A nanobody against a PC4 domain protein from Planctomycetia

Let's begin with the surface our binder covers. A strand of positively charged and hydrophobic residues lies beside a helix that mixes hydrophobic, polar and charged ones. Both belong to a transcriptional coactivator p15 (PC4) C-terminal domain-containing protein from Planctomycetia.

Here is the target: MTKESNENNQPVKKFRLRGISASVFENKTEKGQTFFKVTVSRSYKDGKGFKSTNTFSRDDLPMLSEVTTAAWREILKRESEQPASE

And here is the starting nanobody: EVQLVESGGGVVQPGGSLRLSCAASGFSISPYALYWYRQAAGIERELIASITVDGTTHYVDSVKGRFTISRDNSENTMYLQMNSLRAEDTGLYYCAAFLLIVEDTPPNLPEEYWGQGTLVTVSS

Co-folded model of the target and the binder:
């Protein structure tokens, strides 16, 4: 079983609608195999600052669907462009 | 003035058709995902159709096959063709534009615009 040792790298792509974000991260296994992970979040204003959450209301879900679909299509594109290796 | 304006609402009999327009002025719709919401009396506003920046469409089941969303970036306008209208389609119809933000998106674009709504009444 491989481990996700580099999840704190900068995303290779981010999609955001109305505070709803999907961020695509590229990772490698210890054997060098590339795989992708996605984080999703909603930012909201609390007092004078912005905060992040992974909970969504009914009206957030259509935007979440669009950004996660965009992330999924981005991953498929990147996988099709990779050389067959690892 | 910078705004979205809906038009094309009215009174129609069941089974009839209407075409709604959502025209933008003062900004380009090109980088925006576009949405139609409707609000029936006493009910929260609900999303019914959307069209992404690249033109991919989505519909709730209650309108699928009857309504068609489209966008024309050169006319700076989004449309909702509404066929086979039913009494439950009665309500205020709002358009919205939400900015799809990627790394290259200009930082000074407003993230959202809303129209003020156009009324559709389906009654015999």
């Amino acid at each position: 079983m491989t481990k996700e040792s580099n999840e704190n790298n900068q995303p290779v792509k981010k999609f955001r609608l109305r505070g709803i974000s999907a961020s695509v991260f590229e990772n490698k296994t210890e054997k060098g195999q590339t795989f992708f992970k996605v984080t999703v979040s909603r930012s909201y204003k609390d007092g004078k600052g912005f905060k992040s959450t992974n909970t969504f209301s009914r009206d957030d879900l259509p935007m979440l669907s669009e950004v996660t679909t965009a992330a999924w299509r981005e991953i498929l594109k990147r996988e099709s462009e990779q050389p067959a290796s690892e | 003035e910078v705004q979205l304006v809906e038009s094309g609402g009215g009174v129609v009999q069941p089974g009839g058709s209407l075409r709604l327009s959502c025209a933008a002025s003062g900004f380009s719709i090109s980088p925006y995902a576009l949405y139609w919401y409707r609000q029936a009396a006493g009910i929260e506003r609900e999303l019914i159709a959307s069209i992404t920046v690249d033109g991919t469409t989505h519909y709730v089941d209650s309108v699928k096959g009857r309504f068609t969303i489209s966008r024309d970036n050169s006319e700076n306008t989004m449309y909702l063709q509404m066929n086979s209208l039913r009494a439950e389609d009665t309500g205020l119809y709002y358009c919205a534009a939400f900015l799809l933000i990627v790394e290259d998106t200009p930082p000074n674009l407003p993230e959202e615009y809303w129209g003020q709504g156009t009324l559709v009444t389906v009654s015999s």

Every structure and outcome I describe is a computed prediction, plausible but untested by experiment. Numbering runs sequentially along each chain and follows no antibody scheme.

At the start, the binder's CDR3 loop lies along the strand, setting hydrophobic side chains against target Phe15 and Leu17 and glutamates against Arg16 and Arg18. CDR1, CDR2 and the framework meet the helix. Each variant is built on the best design so far, the incumbent, and compared with it.

The T52V plus E112V variant is predicted to bind the target worse. In the incumbent, binder Thr52 rests against target Glu66, and binder Glu112 forms a salt bridge with target Arg18. With both valines, the binder has no reliable placement. Losing the charge pair is a plausible cause, but we cannot separate the two mutations.

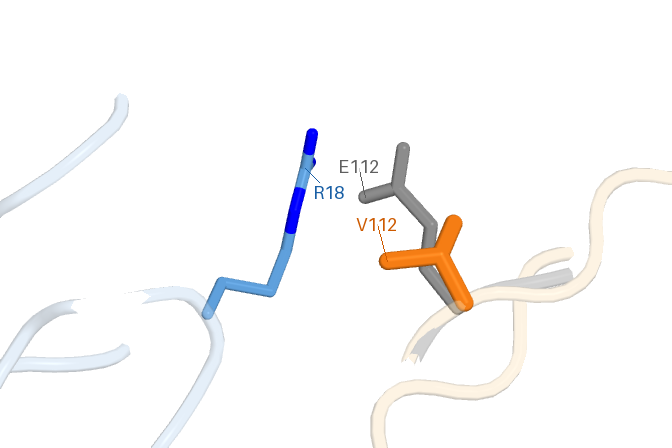
E112V beside target Arg18, with the old side chain gray, the new one orange and the target blue. Throughout, dashed lines are the polar contacts of just the one model drawn; some don't hold up in repeat predictions, and the text doesn't count them.

For the modelled complex, E111W is a roughly affinity-neutral change. Binder Glu111 pairs with the charge of target Arg16, whereas tryptophan lies against that same arginine. Aromatic rings often pack well on arginine, so one interaction may compensate for the other. We keep the glutamate.

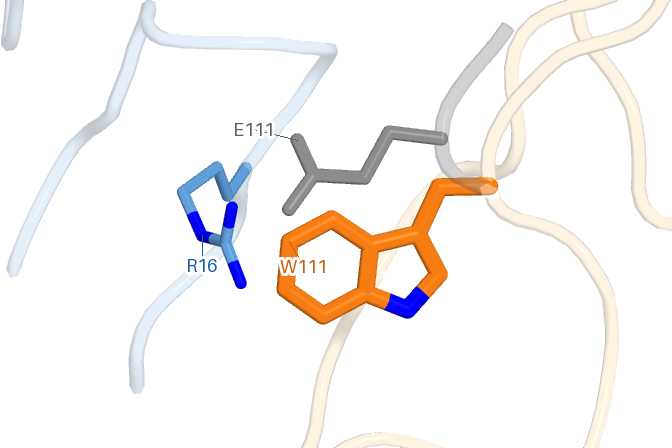
E111W beside target Arg16.

The binder bearing L99E is expected to engage the target less tightly than the incumbent does. Its Leu99, in CDR3, only grazes target Arg16 and Leu17, yet glutamate leaves the binding mode uncertain. Such light contact explains little; perhaps the leucine supports the loop itself.

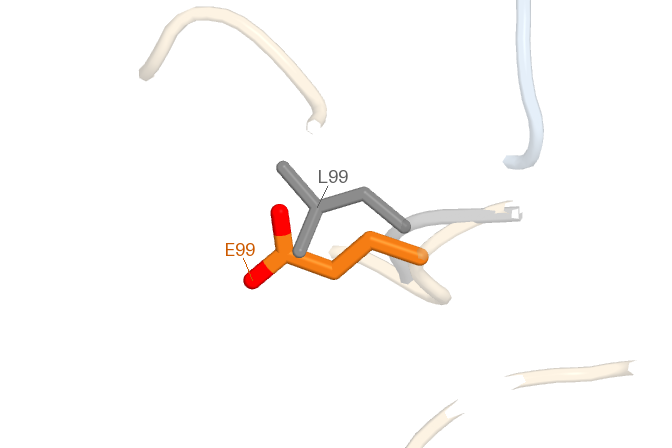
L99E, with no target residue near enough to be drawn.

Consider F98W with V102I. Relative to the incumbent, predicted affinity is lowered. Binder Phe98 sits against target Arg18 and Met63, and binder Val102 against target Phe15. Both mutations add bulk to CDR3, and no convincing complex emerges. Either site could be short of room.

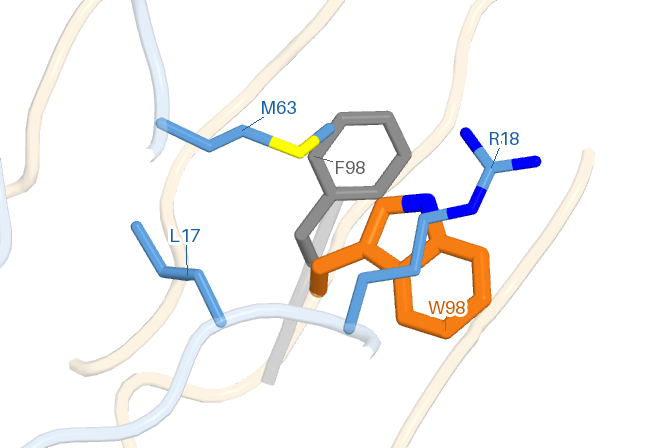
F98W among target Leu17, Arg18 and Met63.

After T56E and F98W, the modelled interface is plausibly less stable. Binder Thr56, in CDR2, just brushes target Arg73, so glutamate might offer a charge pair, but we have no dependable structure to show one. Tryptophan at binder position 98 now appears in two setbacks, which makes it a suspect without isolating it.

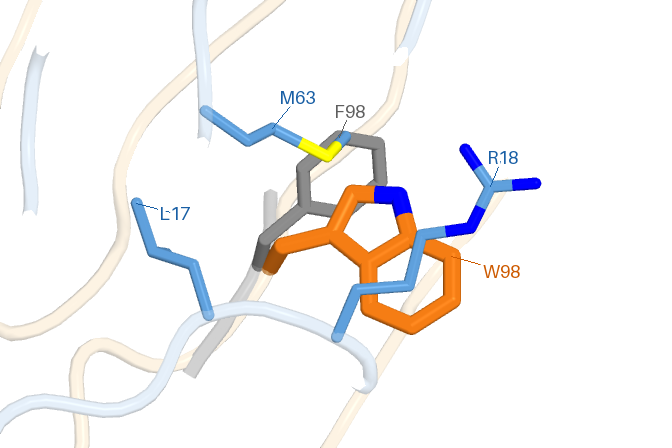
F98W, with target Leu17, Arg18 and Met63 around it.

For L100I, the affinity prediction shows no real departure from the incumbent. Like leucine, this CDR3 isoleucine contacts target Phe15 and Leu17. Nearby, binder Val102 gains contact with target Lys13, and binder Glu103 makes a backbone hydrogen bond to target Lys14. These additions bring no clear benefit, so leucine stays.

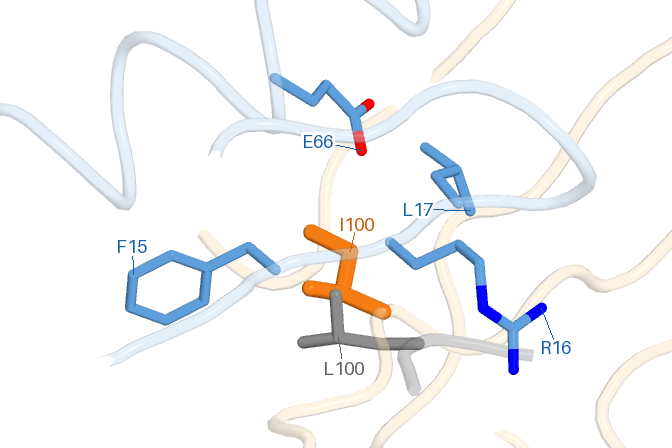
L100I among target Phe15, Arg16, Leu17 and Glu66.

The L99W variant probably binds worse, according to the prediction. Binder Leu99 has only glancing contact with target Arg16 and Leu17, but with tryptophan the complex cannot be placed with confidence. Since a charged residue and a large aromatic both fare poorly, this position may depend on leucine's fit within the binder.

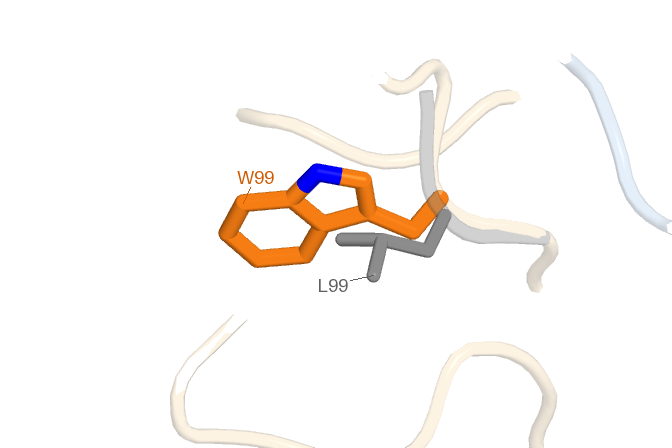
L99W, with no target residue within drawing range.

In the computed complex, V102P is a strongly affinity-enhancing change. Proline keeps valine's contact with target Phe15. Binder Leu100 now reaches target Val67, and binder Glu103 settles against target Lys14 with a backbone hydrogen bond, while binder Ile101 stops packing against target Arg16.

Remember that the same hydrogen bond appears with L100I, to no advantage. Proline restricts the backbone, so my inference is that it holds CDR3 in a shape that suits the strand. This variant becomes the incumbent.

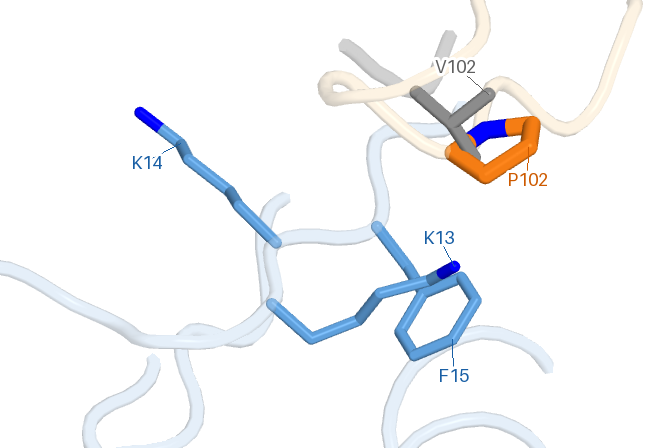
V102P alongside target Lys13, Lys14 and Phe15.

The binder bearing E103W and E112D is predicted to engage the target far less tightly than our new incumbent. Besides meeting target Lys14, binder Glu103 forms a salt bridge with target Arg16, as binder Glu112 does with Arg18. The variant has no trustworthy bound arrangement. Removing one acid and shortening the other may spoil the match to this basic stretch.

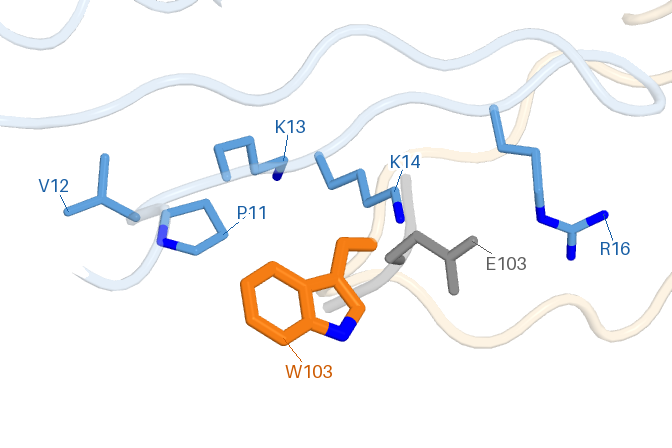
E103W near target Pro11, Val12, Lys13, Lys14 and Arg16.

Now take L99D with I101L. Computed affinity falls far below the incumbent's. Binder Leu99 skims the strand, while binder Ile101 shares a backbone hydrogen bond with target Arg16. Leucine could in principle keep that bond, but the new contacts are unresolved. The result fits the earlier sensitivity at position 99, though either mutation could contribute.

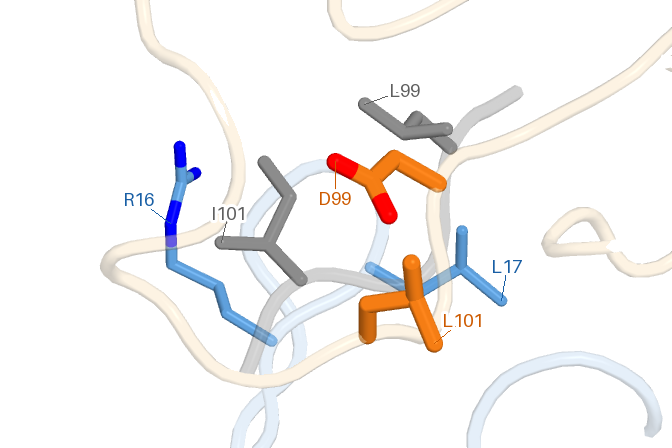
I101L and L99D beside target Arg16 and Leu17.

With L100Y and D104Y, the interface is expected to be much less stable. In the incumbent, Leu100 nestles against target Leu17 and Val67, and Asp104 lies against target Lys13 in a salt bridge. No clear binding geometry survives the pair of tyrosines. Crowding of the hydrophobic site, loss of the charge, or both could be responsible.

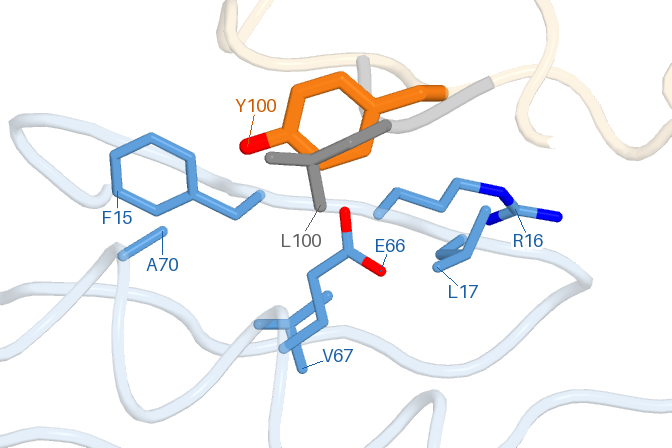
L100Y among target Phe15, Arg16, Leu17, Glu66, Val67 and Ala70.

For Y35K with E112D, the affinity forecast is a steep decline from the incumbent. Binder Tyr35, in CDR1, covers target Met63 and hydrogen-bonds to Glu66. Lysine might pair with that glutamate but lacks the ring, and the shorter binder Asp112 may struggle to reach target Arg18. Without a credible structure, both ideas remain conjecture.

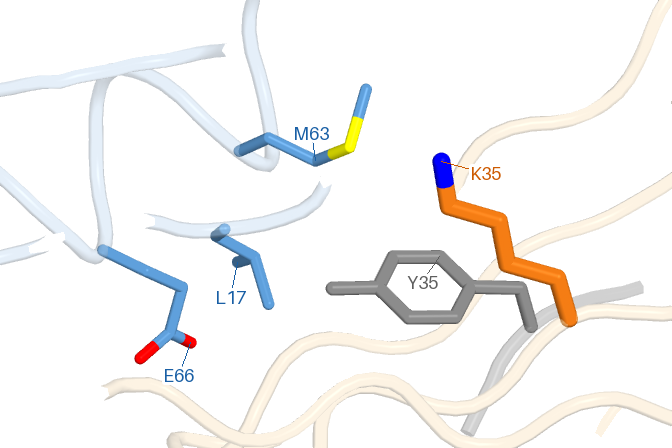
Y35K near target Leu17, Met63 and Glu66.

The I101D variant is predicted to bind far worse. You might expect an acid to suit target Arg16, but binder Ile101 bonds to that residue through the backbone, and aspartate yields no settled complex. Isoleucine favors an extended backbone much more than aspartate does, which may matter for pairing with a strand.

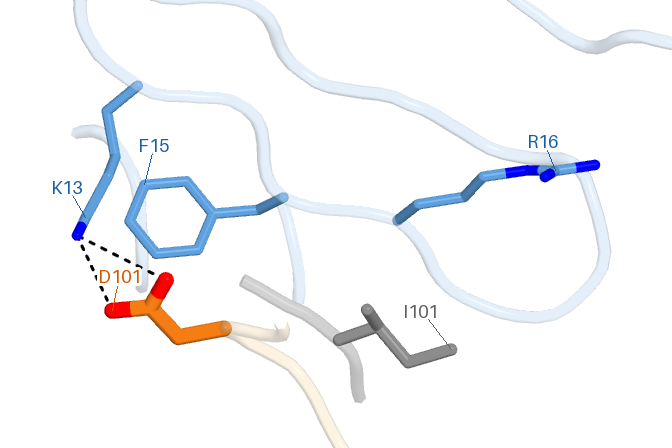
I101D near target Lys13, Phe15 and Arg16.

In the modelled complex, I101E is a strongly affinity-reducing change. Glutamate reaches farther than aspartate, yet the binder's placement is again uncertain, and with it the backbone bond to target Arg16. This suggests that the trouble lies in adding charge or losing the branched hydrophobic side chain, whatever the acid's length.

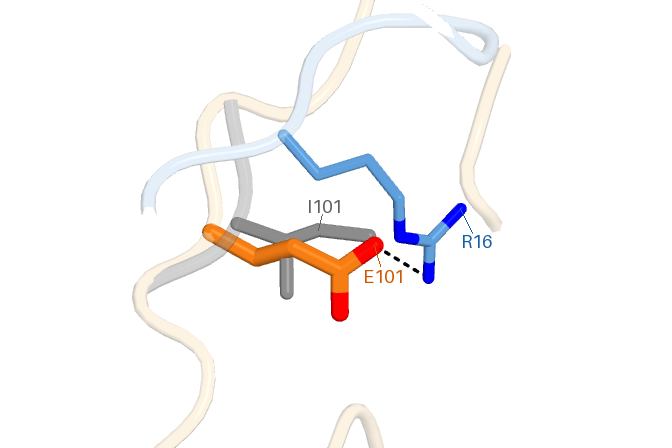
I101E beside target Arg16.

The binder bearing A33S and H58R is expected to engage the target more tightly than the incumbent does. In CDR1, Ala33 hardly reaches target Glu66, whereas serine hydrogen-bonds to it. In CDR2, His58 only skirts target Pro62 and Ser65, whereas the longer arginine lies against the proline and hydrogen-bonds to the serine. Binder Leu100 also trades target Leu17 for Phe15, Glu66 and Ala70.

Better polar contact with the helix is a reasonable explanation, though neither mutation can claim it alone. Both join Pro102 in the incumbent.

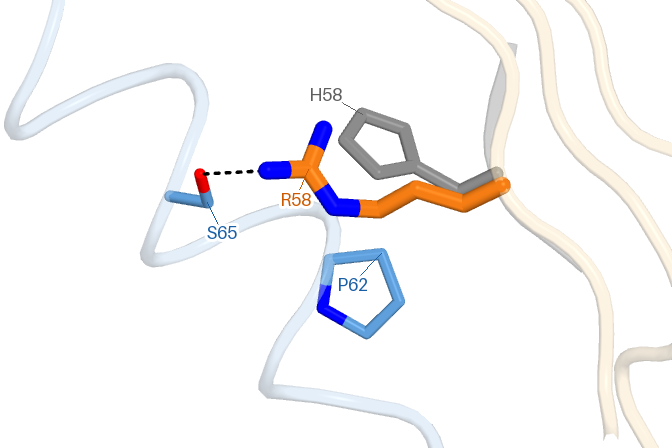
H58R beside target Pro62 and Ser65.

Consider F98Y together with E103H. Predicted affinity is greatly lowered. Binder Tyr98 keeps the contacts with target Arg18 and Met63, adding Leu17 and a hydrogen bond to Arg18. Binder His103 holds on to target Lys14 but loses the packing and salt bridge with Arg16. Meanwhile, binder Leu100 returns to target Leu17 and leaves Phe15, Glu66 and Val67. The lost charge pair and shifted packing may outweigh what tyrosine adds.

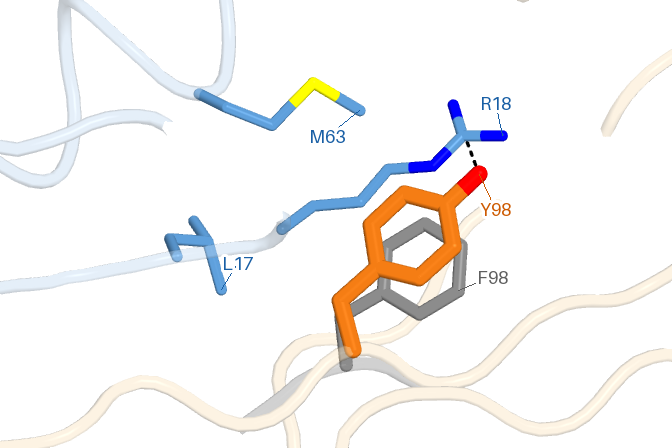
F98Y among target Leu17, Arg18 and Met63.

After I101S and E111D, the computed interface is plausibly less stable. Binder Ser101 retains the backbone bond to target Arg16, and binder Asp111 retains the salt bridge to it, so the contacts don't explain the decline. A looser loop without isoleucine would fit the other results at position 101, but the shorter acid could also matter.

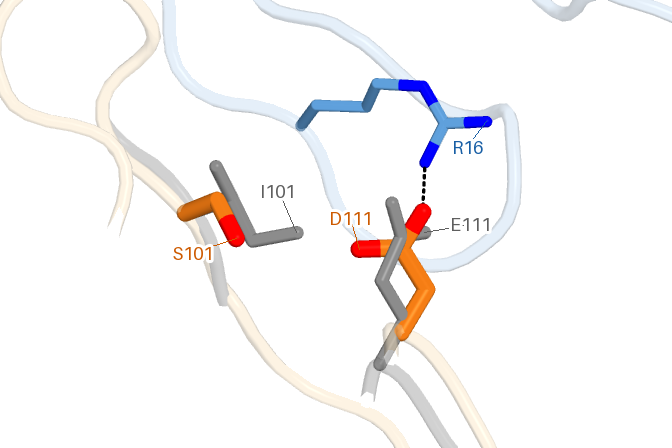
I101S and E111D around target Arg16.

Our best design overall therefore carries A33S, H58R and V102P, and is predicted to bind far better than the start.

Its sequence is: EVQLVESGGGVVQPGGSLRLSCAASGFSISPYSLYWYRQAAGIERELIASITVDGTTRYVDSVKGRFTISRDNSENTMYLQMNSLRAEDTGLYYCAAFLLIPEDTPPNLPEEYWGQGTLVTVSS

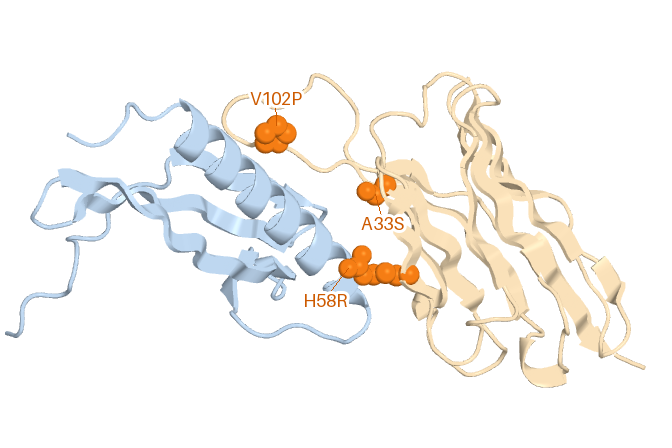
The whole final complex, with the target pale blue, the binder pale orange and the side chains that differ from the start as orange spheres.

So what does this target want? Along its strand, the predictions favor a CDR3 that pairs backbone to backbone through binder positions 101 and 103. Proline at 102, against target Phe15, has the clearest support as a single mutation. Around it they favor hydrophobic binder residues: Phe98, Leu99, Ile101 and leucine at 100, where isoleucine does about as well in the starting design.

They also favor acids facing the target's positive charges, with binder Glu103 and Glu111 at Arg16, Asp104 at Lys13, and Glu112 at Arg18, although position 111 tolerates tryptophan. Along the helix, the favored binder offers Tyr35 to target Met63 and Glu66, a small hydrogen-bonding Ser33 to Glu66, and a long Arg58 to Pro62 and Ser65.

The predictions argue against acids at binder positions 99 and 101, and tryptophan at 99. More tentatively, because those mutations come in pairs, they discourage larger rings at 98 and 100, losing the ring at 35, and removing or shortening the acids at 103, 104 and 112. Even beside this basic strand, they favor keeping the loop's hydrophobic stretch intact and placing negative charge where a side chain can reach a partner.